Designing a minibinder for an archaeal methylated-DNA--protein-cysteine methyltransferase

Target sequence: MQGEHIHTYMTAIGMVSICSDGHSVTAVYLPCENLPAMEDREDDITSQASEEIDEYLSGRRKKFDVPVYQDGTEFQMDVWDAVCAIPYGKTATYGEIAETIGRPGASRAVGTACGLNRIPLIIPCHRVVPKDGTGNYAGGRALKIRLLTIEKEYR

Starting binder sequence: RSLRKFLRLFFEMFLFYLKMFEEVAQDDDITEEEIIEDFIMFLENFYKFAEFFKKKLEEELEEEEKQ

Predicted structure:
């Protein structure tokens, strides 16, 4: 996006690319996502994020320590903050997130904000589900199911 | 040096997706069209991973030739 850089890592889910502004993770690109035109450079942030993602995917990490930054509207940021509060191994519905941020009835808008999350895995939008079923996910519905299953197994 | 790590990740990725499709097969809410789309995405992901892995192996061989 702006004075950021990107580095790509092999992970248990495939090729994952991590964007950093030198201080925080600003994006995570899941396998098969189109990558932005950006300088390829590894730094301490992308390296830390890749290690934490590896630990998470193997069930050894339940909470991320790497700093993140994602800019958006006040509503979007409220949604992402509420999503980050969903504990490992638990889920929340879109309606529950809407209630948590003081916007009952805004479940559809919550879903849109979840879809705009540029830092999946670390900001755990896979933990937000519709009342019935699994819902959609940036990395595909099957990946969302797998992530939720891993979290149940290691809870 | 890092060859073992690459081999481990390669097999972990294979097992990850194998378990993923096993879970998809048991989920009644997933349509046949969605399964096809997921499988195509898996094939594309696997191809890119294998291509990257092949490049890493070639770089390791080049370094060994200079040793």
């Amino acid at each position: 996006m702006q004075g950021e850089h990107i580095h790509t890592y092999m992970t248990a889910i495939g090729m994952v690319s991590i964007c950093s502004d030198g201080h925080s993770v600003t994006a995570v690109y899941l396998p098969c996502e189109n990558l932005p035109a950006m300088e390829d450079r590894e730094d301490d942030i992308t390296s830390q994020a890749s290690e934490e993602i590896d630990e998470y995917l193997s069930g050894r990490r339940k909470k991320f320590d790497v700093p993140v930054y994602q800019d958006g509207t006040e509503f979007q940021m409220d949604v992402w903050d509420a999503v980050c509060a969903i504990p490992y191994g638990k889920t929340a519905t879109y309606g529950e997130i809407a209630e948590t941020i003081g916007r009952p009835g805004a479940s559809r808008a919550v879903g849109t904000a979840c879809g705009l999350n540029r830092i999946p895995l670390i900001i755990p939008c896979h933990r937000v589900v519709p009342k019935d079923g699994t819902g959609n996910y940036a990395g595909g519905r099957a990946l969302k199911i797998r992530l939720l299953t891993i979290e149940k197994e290691y809870r | 040096r890092s060859l073992r790590k690459f081999l481990r990740l390669f097999f972990e990725m294979f097992l990850f997706y194998l378990k993923m499709f096993e879970e998809v097969a048991q989920d009644d809410d997933i349509t046949e069209e969605e399964i096809i789309e997921d499988f195509i995405m898996f094939l594309e992901n696997f191809y890119k991973f294998a291509e990257f892995f092949k490049k890493k192996l070639e770089e390791e061989l080049e370094e060994e030739e200079k040793q």

All structures and binding outcomes described here were predicted by computation, and none came from an experiment.

Trial 1. For this binder, L9I, D38T, E44K and N45V together were predicted to help binding. Ile9 kept the contact with target Met10 and added Thr11, Lys44 settled against target Cys32, and Thr38 stayed on target Ala142. Val45 gave up asparagine's hydrogen bond to the target's Ile13 backbone and only grazed that area, so the bond was apparently dispensable. The variant became the template, the best design so far and the basis for further edits.

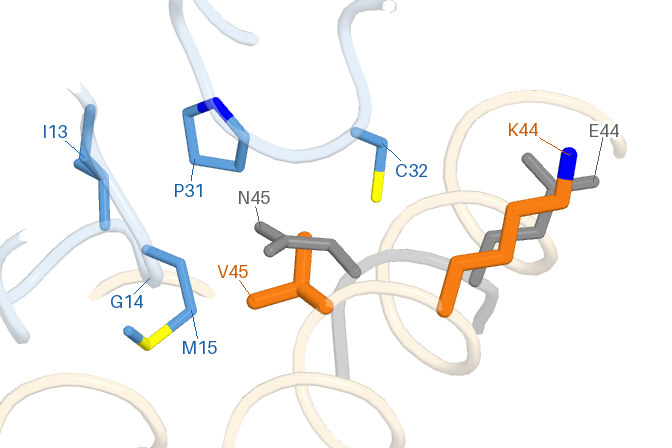
N45V and E44K near target Ile13, Gly14, Pro31 and Cys32, with old side chains gray, new ones orange and target residues blue. The close-ups each come from a single predicted structure, whose polar contacts are dashed; the text goes by what most predictions agree on, which may be fewer bonds.

Trial 2. In terms of predicted binding, E23D, D27R, E34R and K44F made the binder inferior to the template. Arg27 gained a hydrogen bond to target Thr134, and Phe44 stayed on target Cys32. The shorter Asp23 kept a salt bridge to target Arg146 but left Thr149 for Ile145. Arg34 replaced a salt bridge to target Arg141 with a like charge, a plausible source of the loss, and binder Asp29 lost its backbone hydrogen bond to that arginine.

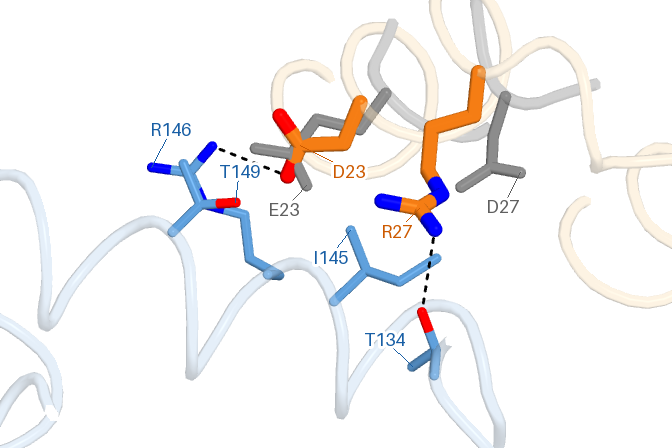
E23D and D27R with target Thr134, Ile145, Arg146 and Thr149.

Trial 3. Modelling I9L with F52H suggested poorer binding to the target. Leu9 still met target Met10 but no longer Thr11. His52 kept the contacts with target Met10 and Met15, though its more polar ring may have suited those greasy side chains less well. The template was kept.

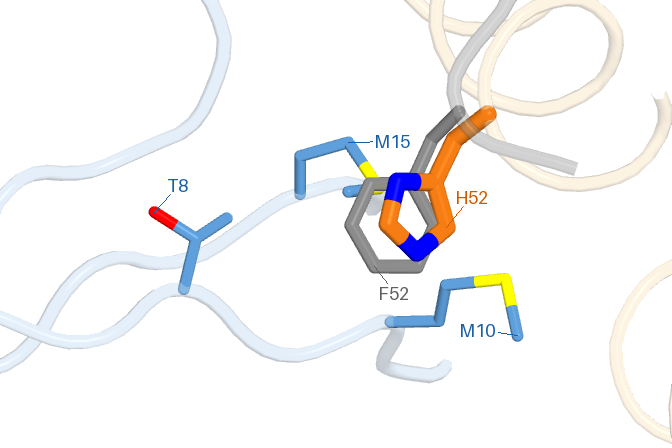
F52H with target Thr8, Met10 and Met15.

Trial 4. For this binder, D27R with A50T was predicted to improve binding. Asp27, in the loop between the binder's two helices, had only brushed target Ile145, whereas the longer arginine lay against it and hydrogen-bonded to target Thr134. Position 50 made no lasting contact as either residue, so Arg27 was the likelier contributor, and its presence in trial 2 had probably been outweighed by the other edits. Both changes entered the template.

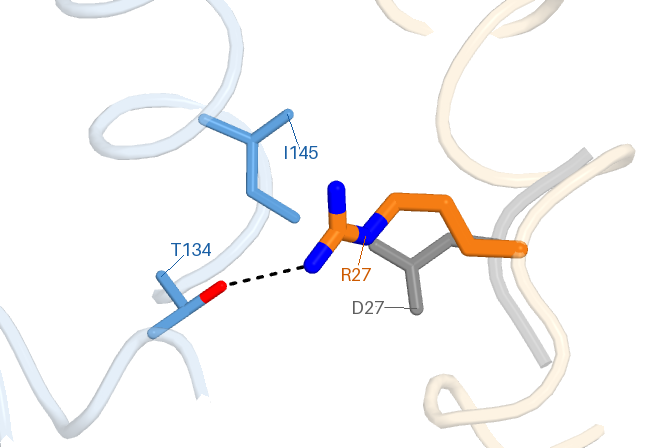
D27R with target Thr134 and Ile145.

Trial 5. I9E, F16Y, M20L and V45Q left the binder far inferior to the template in predicted binding. No reliable bound structure emerged, so only the old contacts offered clues. Phe16 had sat among target Ile13, Leu143, Arg146 and Ile150, with Met20 nearby on target Ala142, and Ile9 had covered target Met10. Adding a hydroxyl and a charge at such largely nonpolar sites may have been costly.

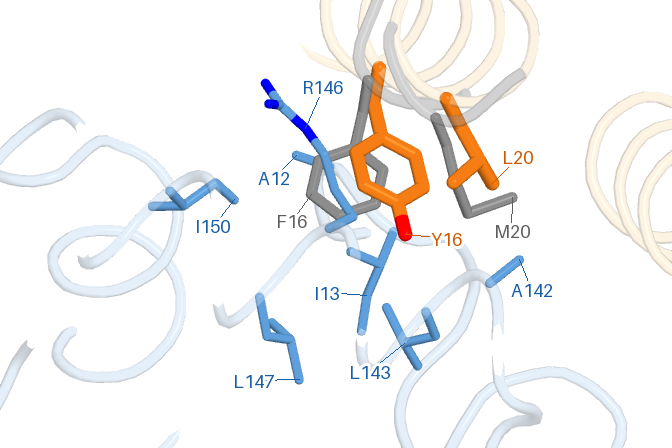
F16Y and M20L with target Ala12, Ile13, Ala142, Leu143, Arg146, Leu147 and Ile150.

Trial 6. Modelling E34R with K48L suggested much poorer binding, and again the binder could not be placed with confidence. Lys48 had been marginal, at the edge of target Met15 and Cys32, while Glu34 had formed a salt bridge with target Arg141. As in trial 2, setting arginine against arginine was the more obvious suspect.

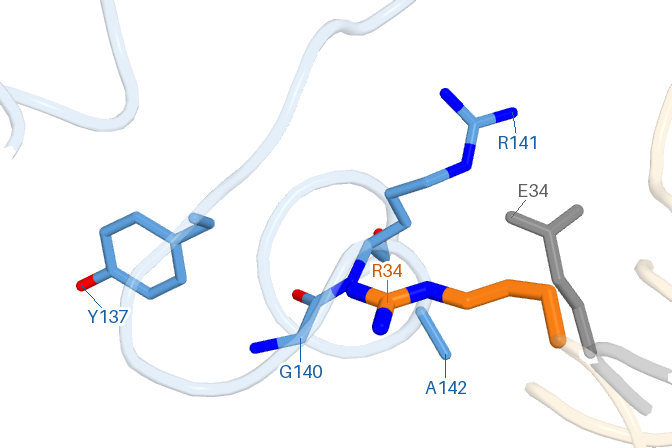
E34R, with the variant laid onto the earlier design's pose, beside target Tyr137, Gly140, Arg141 and Ala142.

Trial 7. For this binder, M13S and E23N were predicted to strengthen binding. Met13 had spread over target Ala12, Ile13 and Gly14; the small serine touched only Ala12 but hydrogen-bonded to its backbone. Asn23 kept the contact with target Thr149 and made a hydrogen bond to Arg146. Well-placed polar groups seemed to compensate for the lost bulk, and the pair was carried into the template.

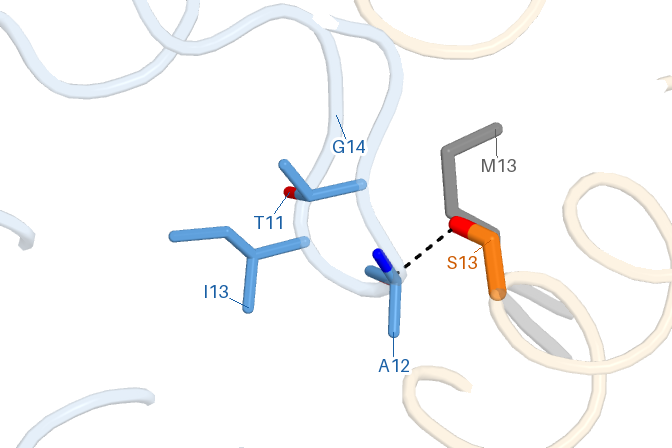
M13S with target Thr11, Ala12, Ile13 and Gly14.

Trial 8. In terms of computed binding, E34Y, M41F, K44L and F52E put the binder far below the template. Tyr34 hydrogen-bonded to the backbone of target Arg141 and Ala142, but both Glu34's and Asp29's salt bridges to Arg141 disappeared. Glu52 brought a charge to target Met15 and lost Met10, while Phe41 and Leu44 kept their predecessors' contacts around target Cys32. The lost charge pairing and nonpolar cover probably outweighed the new bonds.

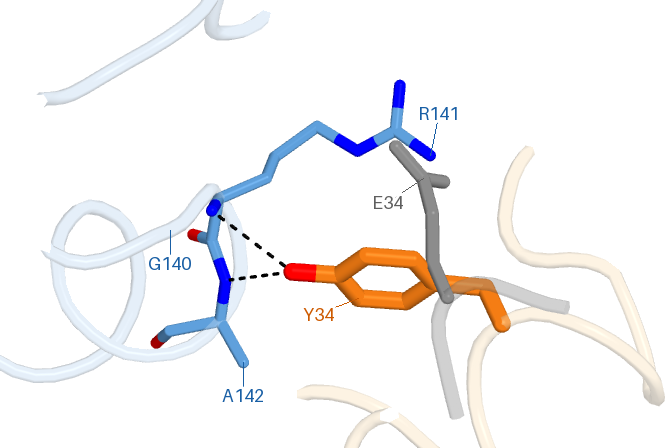
E34Y with target Gly140, Arg141 and Ala142.

Trial 9. Modelling R1M with I30M suggested essentially unchanged binding. Met1 found target Met10, where the arginine had made no stable contact, but Met30 only skimmed target Arg141 and Ile145, on which isoleucine had rested. Binder Met41 and Phe52 also lost contacts. Gains and losses may have cancelled, and neither edit was kept.

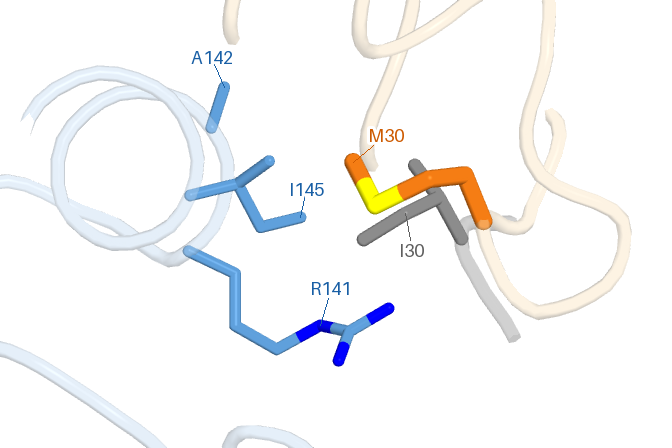
I30M with target Arg141, Ala142 and Ile145.

Trial 10. For this binder, I9L with D29R was predicted to hinder binding severely. Leu9 again lost target Thr11. Asp29 had held target Arg141 through both a salt bridge and a backbone hydrogen bond; Arg29 made neither, and binder Arg27 lost its bond to target Thr134. The charge reversal presumably unsettled the loop.

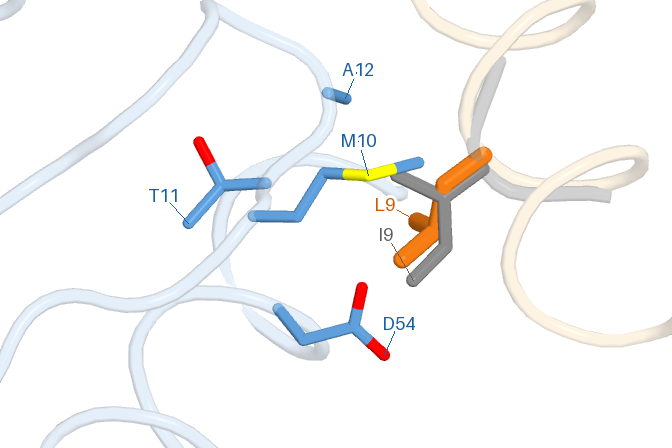
I9L with target Met10, Thr11, Ala12 and Asp54.

Trial 11. E12L, Y17V, K19W and N23Y made the binder far inferior to the template in predicted binding, with no dependable model of the complex. Glu12 had been peripheral, but Tyr17 had hydrogen-bonded to the target's Ile13 backbone, which a valine side chain cannot do. Lys19 and Asn23 had both met target Arg146, where two large rings may have been hard to accommodate.

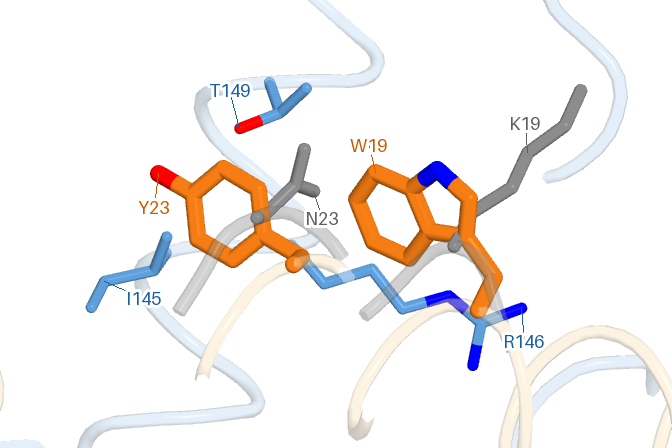
N23Y and K19W with target Ile145, Arg146 and Thr149.

Trial 12. Modelling F16V with R27L suggested much weaker binding. Phe16 had reached target Ile13, Leu57, Leu143, Arg146 and Ile150, whereas the smaller valine met only Thr149 and Ile150, probably leaving the hydrophobic site underfilled. Leu27 made no lasting target contact, and binder Asn23 lost its hold on target Arg146 and Thr149.

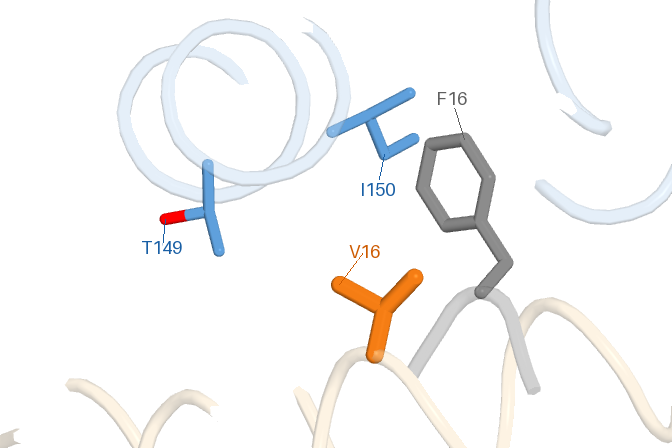
F16V, with the old binder laid onto the new pose, beside target Thr149 and Ile150.

Trial 13. For this binder, E34W with F52A was predicted to hinder binding. Trp34 lay against target Arg141 and Ile145 but could not form a salt bridge, and binder Asp29 lost its polar links to Arg141 too. Ala52 lost target Met10 and scarcely reached Met15. Either loss could have accounted for the decline.

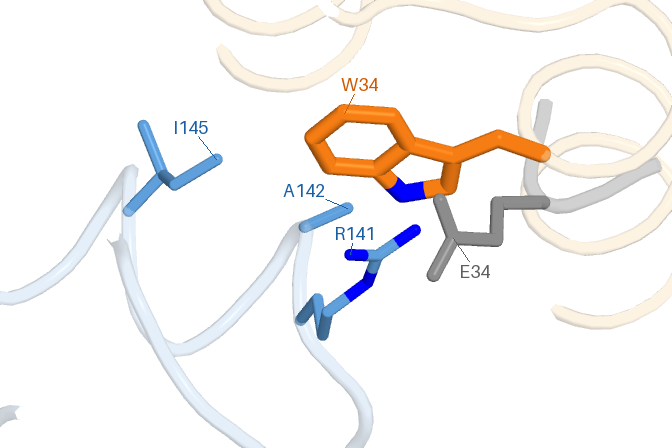
E34W with target Arg141, Ala142 and Ile145.

Trial 14. In terms of predicted binding, F16Q with I30R left the binder well below the template, and no bound arrangement was convincing. Glutamine removed the ring from the target's hydrophobic site around Ile13 and Ile150. Position 30 had rested on target Arg141 and Ile145, where a positive charge was probably unwelcome.

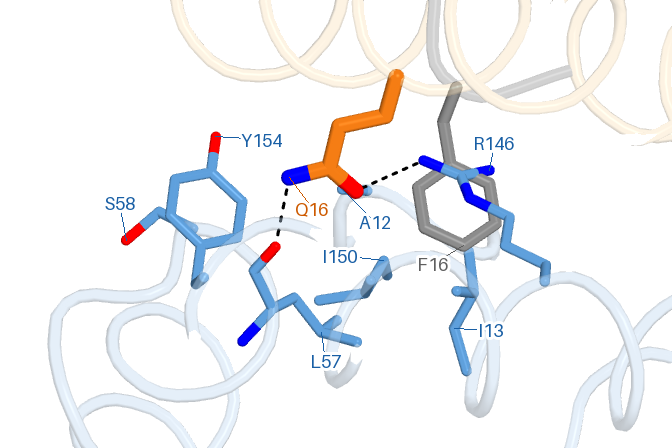
F16Q with target Ala12, Ile13, Leu57, Ser58, Arg146, Ile150 and Tyr154.

Trial 15. Modelling S13T, D29N, V45T and F49L suggested far poorer binding. Thr13 added a hydrogen bond to the target's Thr11 backbone, but Thr45 and Leu49 both drew away from target Gly14. The neutral Asn29 lost the salt bridge and backbone bond to target Arg141, and binder Arg27 let go of target Thr134. The resemblance to trial 10 hinted that the loop needed aspartate's negative charge.

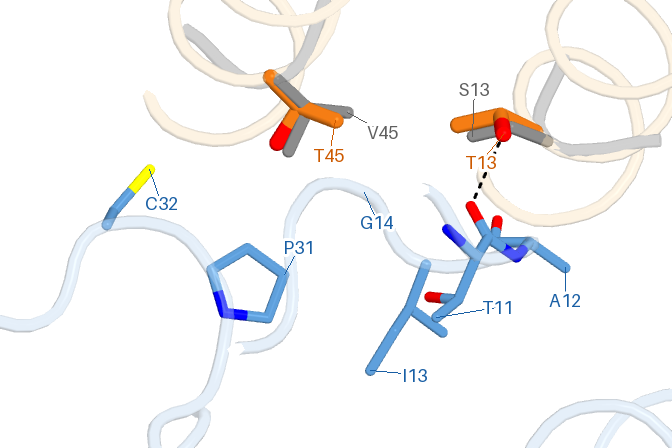
S13T and V45T with target Thr11, Ala12, Ile13, Gly14, Pro31 and Cys32.

Trial 16. For this binder, N23D with V45A was predicted to weaken binding. Asp23 formed a salt bridge with target Arg146 but, as in trial 2, traded Thr149 for Ile145. Ala45 made only glancing contact with target Gly14, and binder Phe49 and Phe52 came off target Met15. The salt bridge apparently did not repay the looser packing.

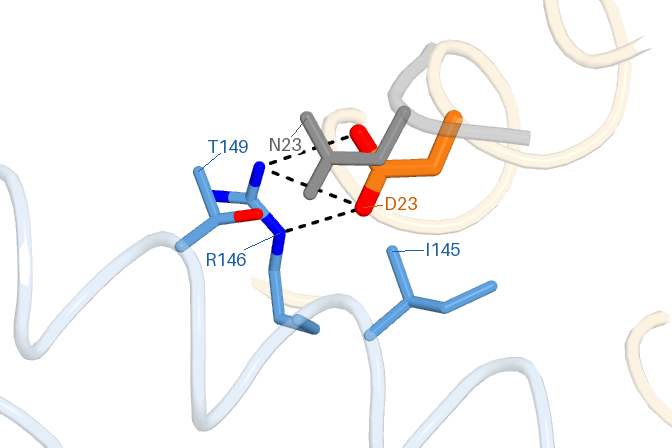
N23D with target Ile145, Arg146 and Thr149.

Trial 17. F16Y with M20F made the binder inferior to the template in modelled binding. The binder shifted, leaving Tyr16 on target Arg146 and Thr149, outside the hydrophobic site. Phe20 lost methionine's contacts with target Ala142, Leu143 and Arg146, and binder Tyr17 parted from target Ile13. New polar links to target Asp54 and Ser58 did not make up for this, and the larger side chains may simply not have fitted.

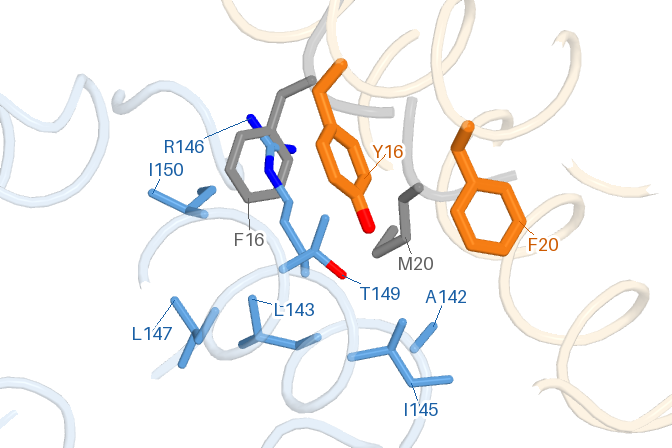
F16Y and M20F with target Ala142, Leu143, Ile145, Arg146, Leu147, Thr149 and Ile150.

Trial 18. Modelling F10N with F52W suggested poorer binding. Trp52 met target Met10 and Met15 just as phenylalanine had, and Asn10 gave up only a slight touch on target Met10. The contacts did not explain the decline, and the template stayed as it was.

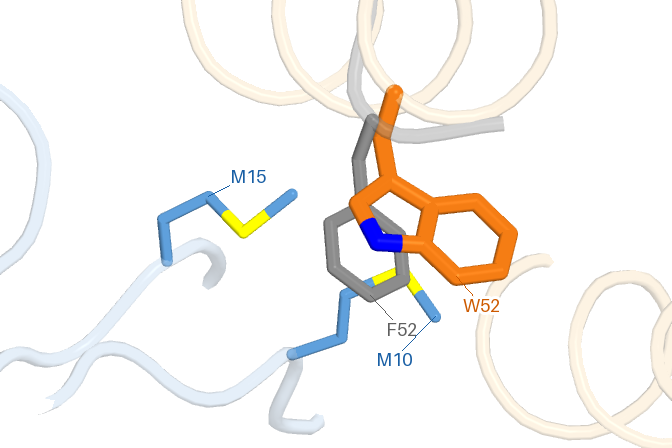
F52W with target Met10 and Met15.

The best design overall came from trial 7 and carried L9I, M13S, E23N, D27R, D38T, E44K, N45V and A50T. It had a confidently modelled interface and was predicted to bind far better than the starting binder.

Final binder sequence: RSLRKFLRIFFESFLFYLKMFENVAQRDDITEEEIIETFIMFLKVFYKFTEFFKKKLEEELEEEEKQ

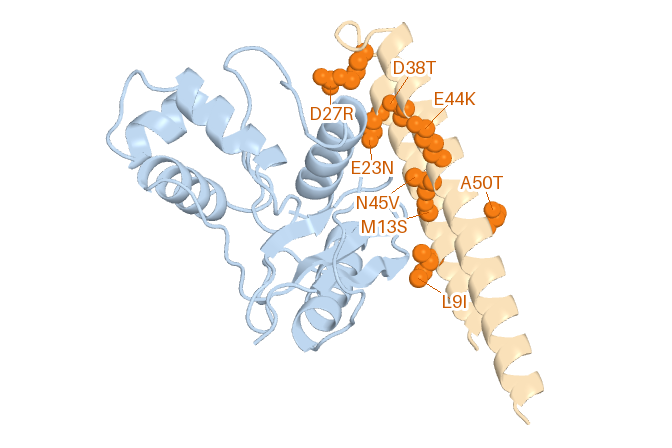
The whole final complex, with the target pale blue, the binder pale orange and side chains that differ from the start as orange spheres.

Because every trial combined edits, the preferences at single positions remained inferences. At the centre, the predictions favored binder Phe16 in the hydrophobic site formed by target Ile13, Leu57, Leu143 and Ile150, with the flexible Met20 beside it and Tyr17 bonded to the target's Ile13 backbone. Around target Met10, Gly14 and Met15, they favored nonpolar cover from binder Ile9, Val45, Phe49 and Phe52. Variants with smaller, larger or more polar residues at position 16 or 52 all fared worse.

Target Arg141 was best served by acidic residues at binder positions 29 and 34, with the nonpolar Ile30 alongside. The predictions also favored a long hydrogen-bond donor, Arg27, reaching target Thr134, and compact neutral polar residues, Ser13 and Asn23, against the target's Ala12 backbone and Arg146 respectively. They argued against reversing or removing the charges facing Arg141, placing a charge on the methionine patch, or trading central packing for extra polar contacts.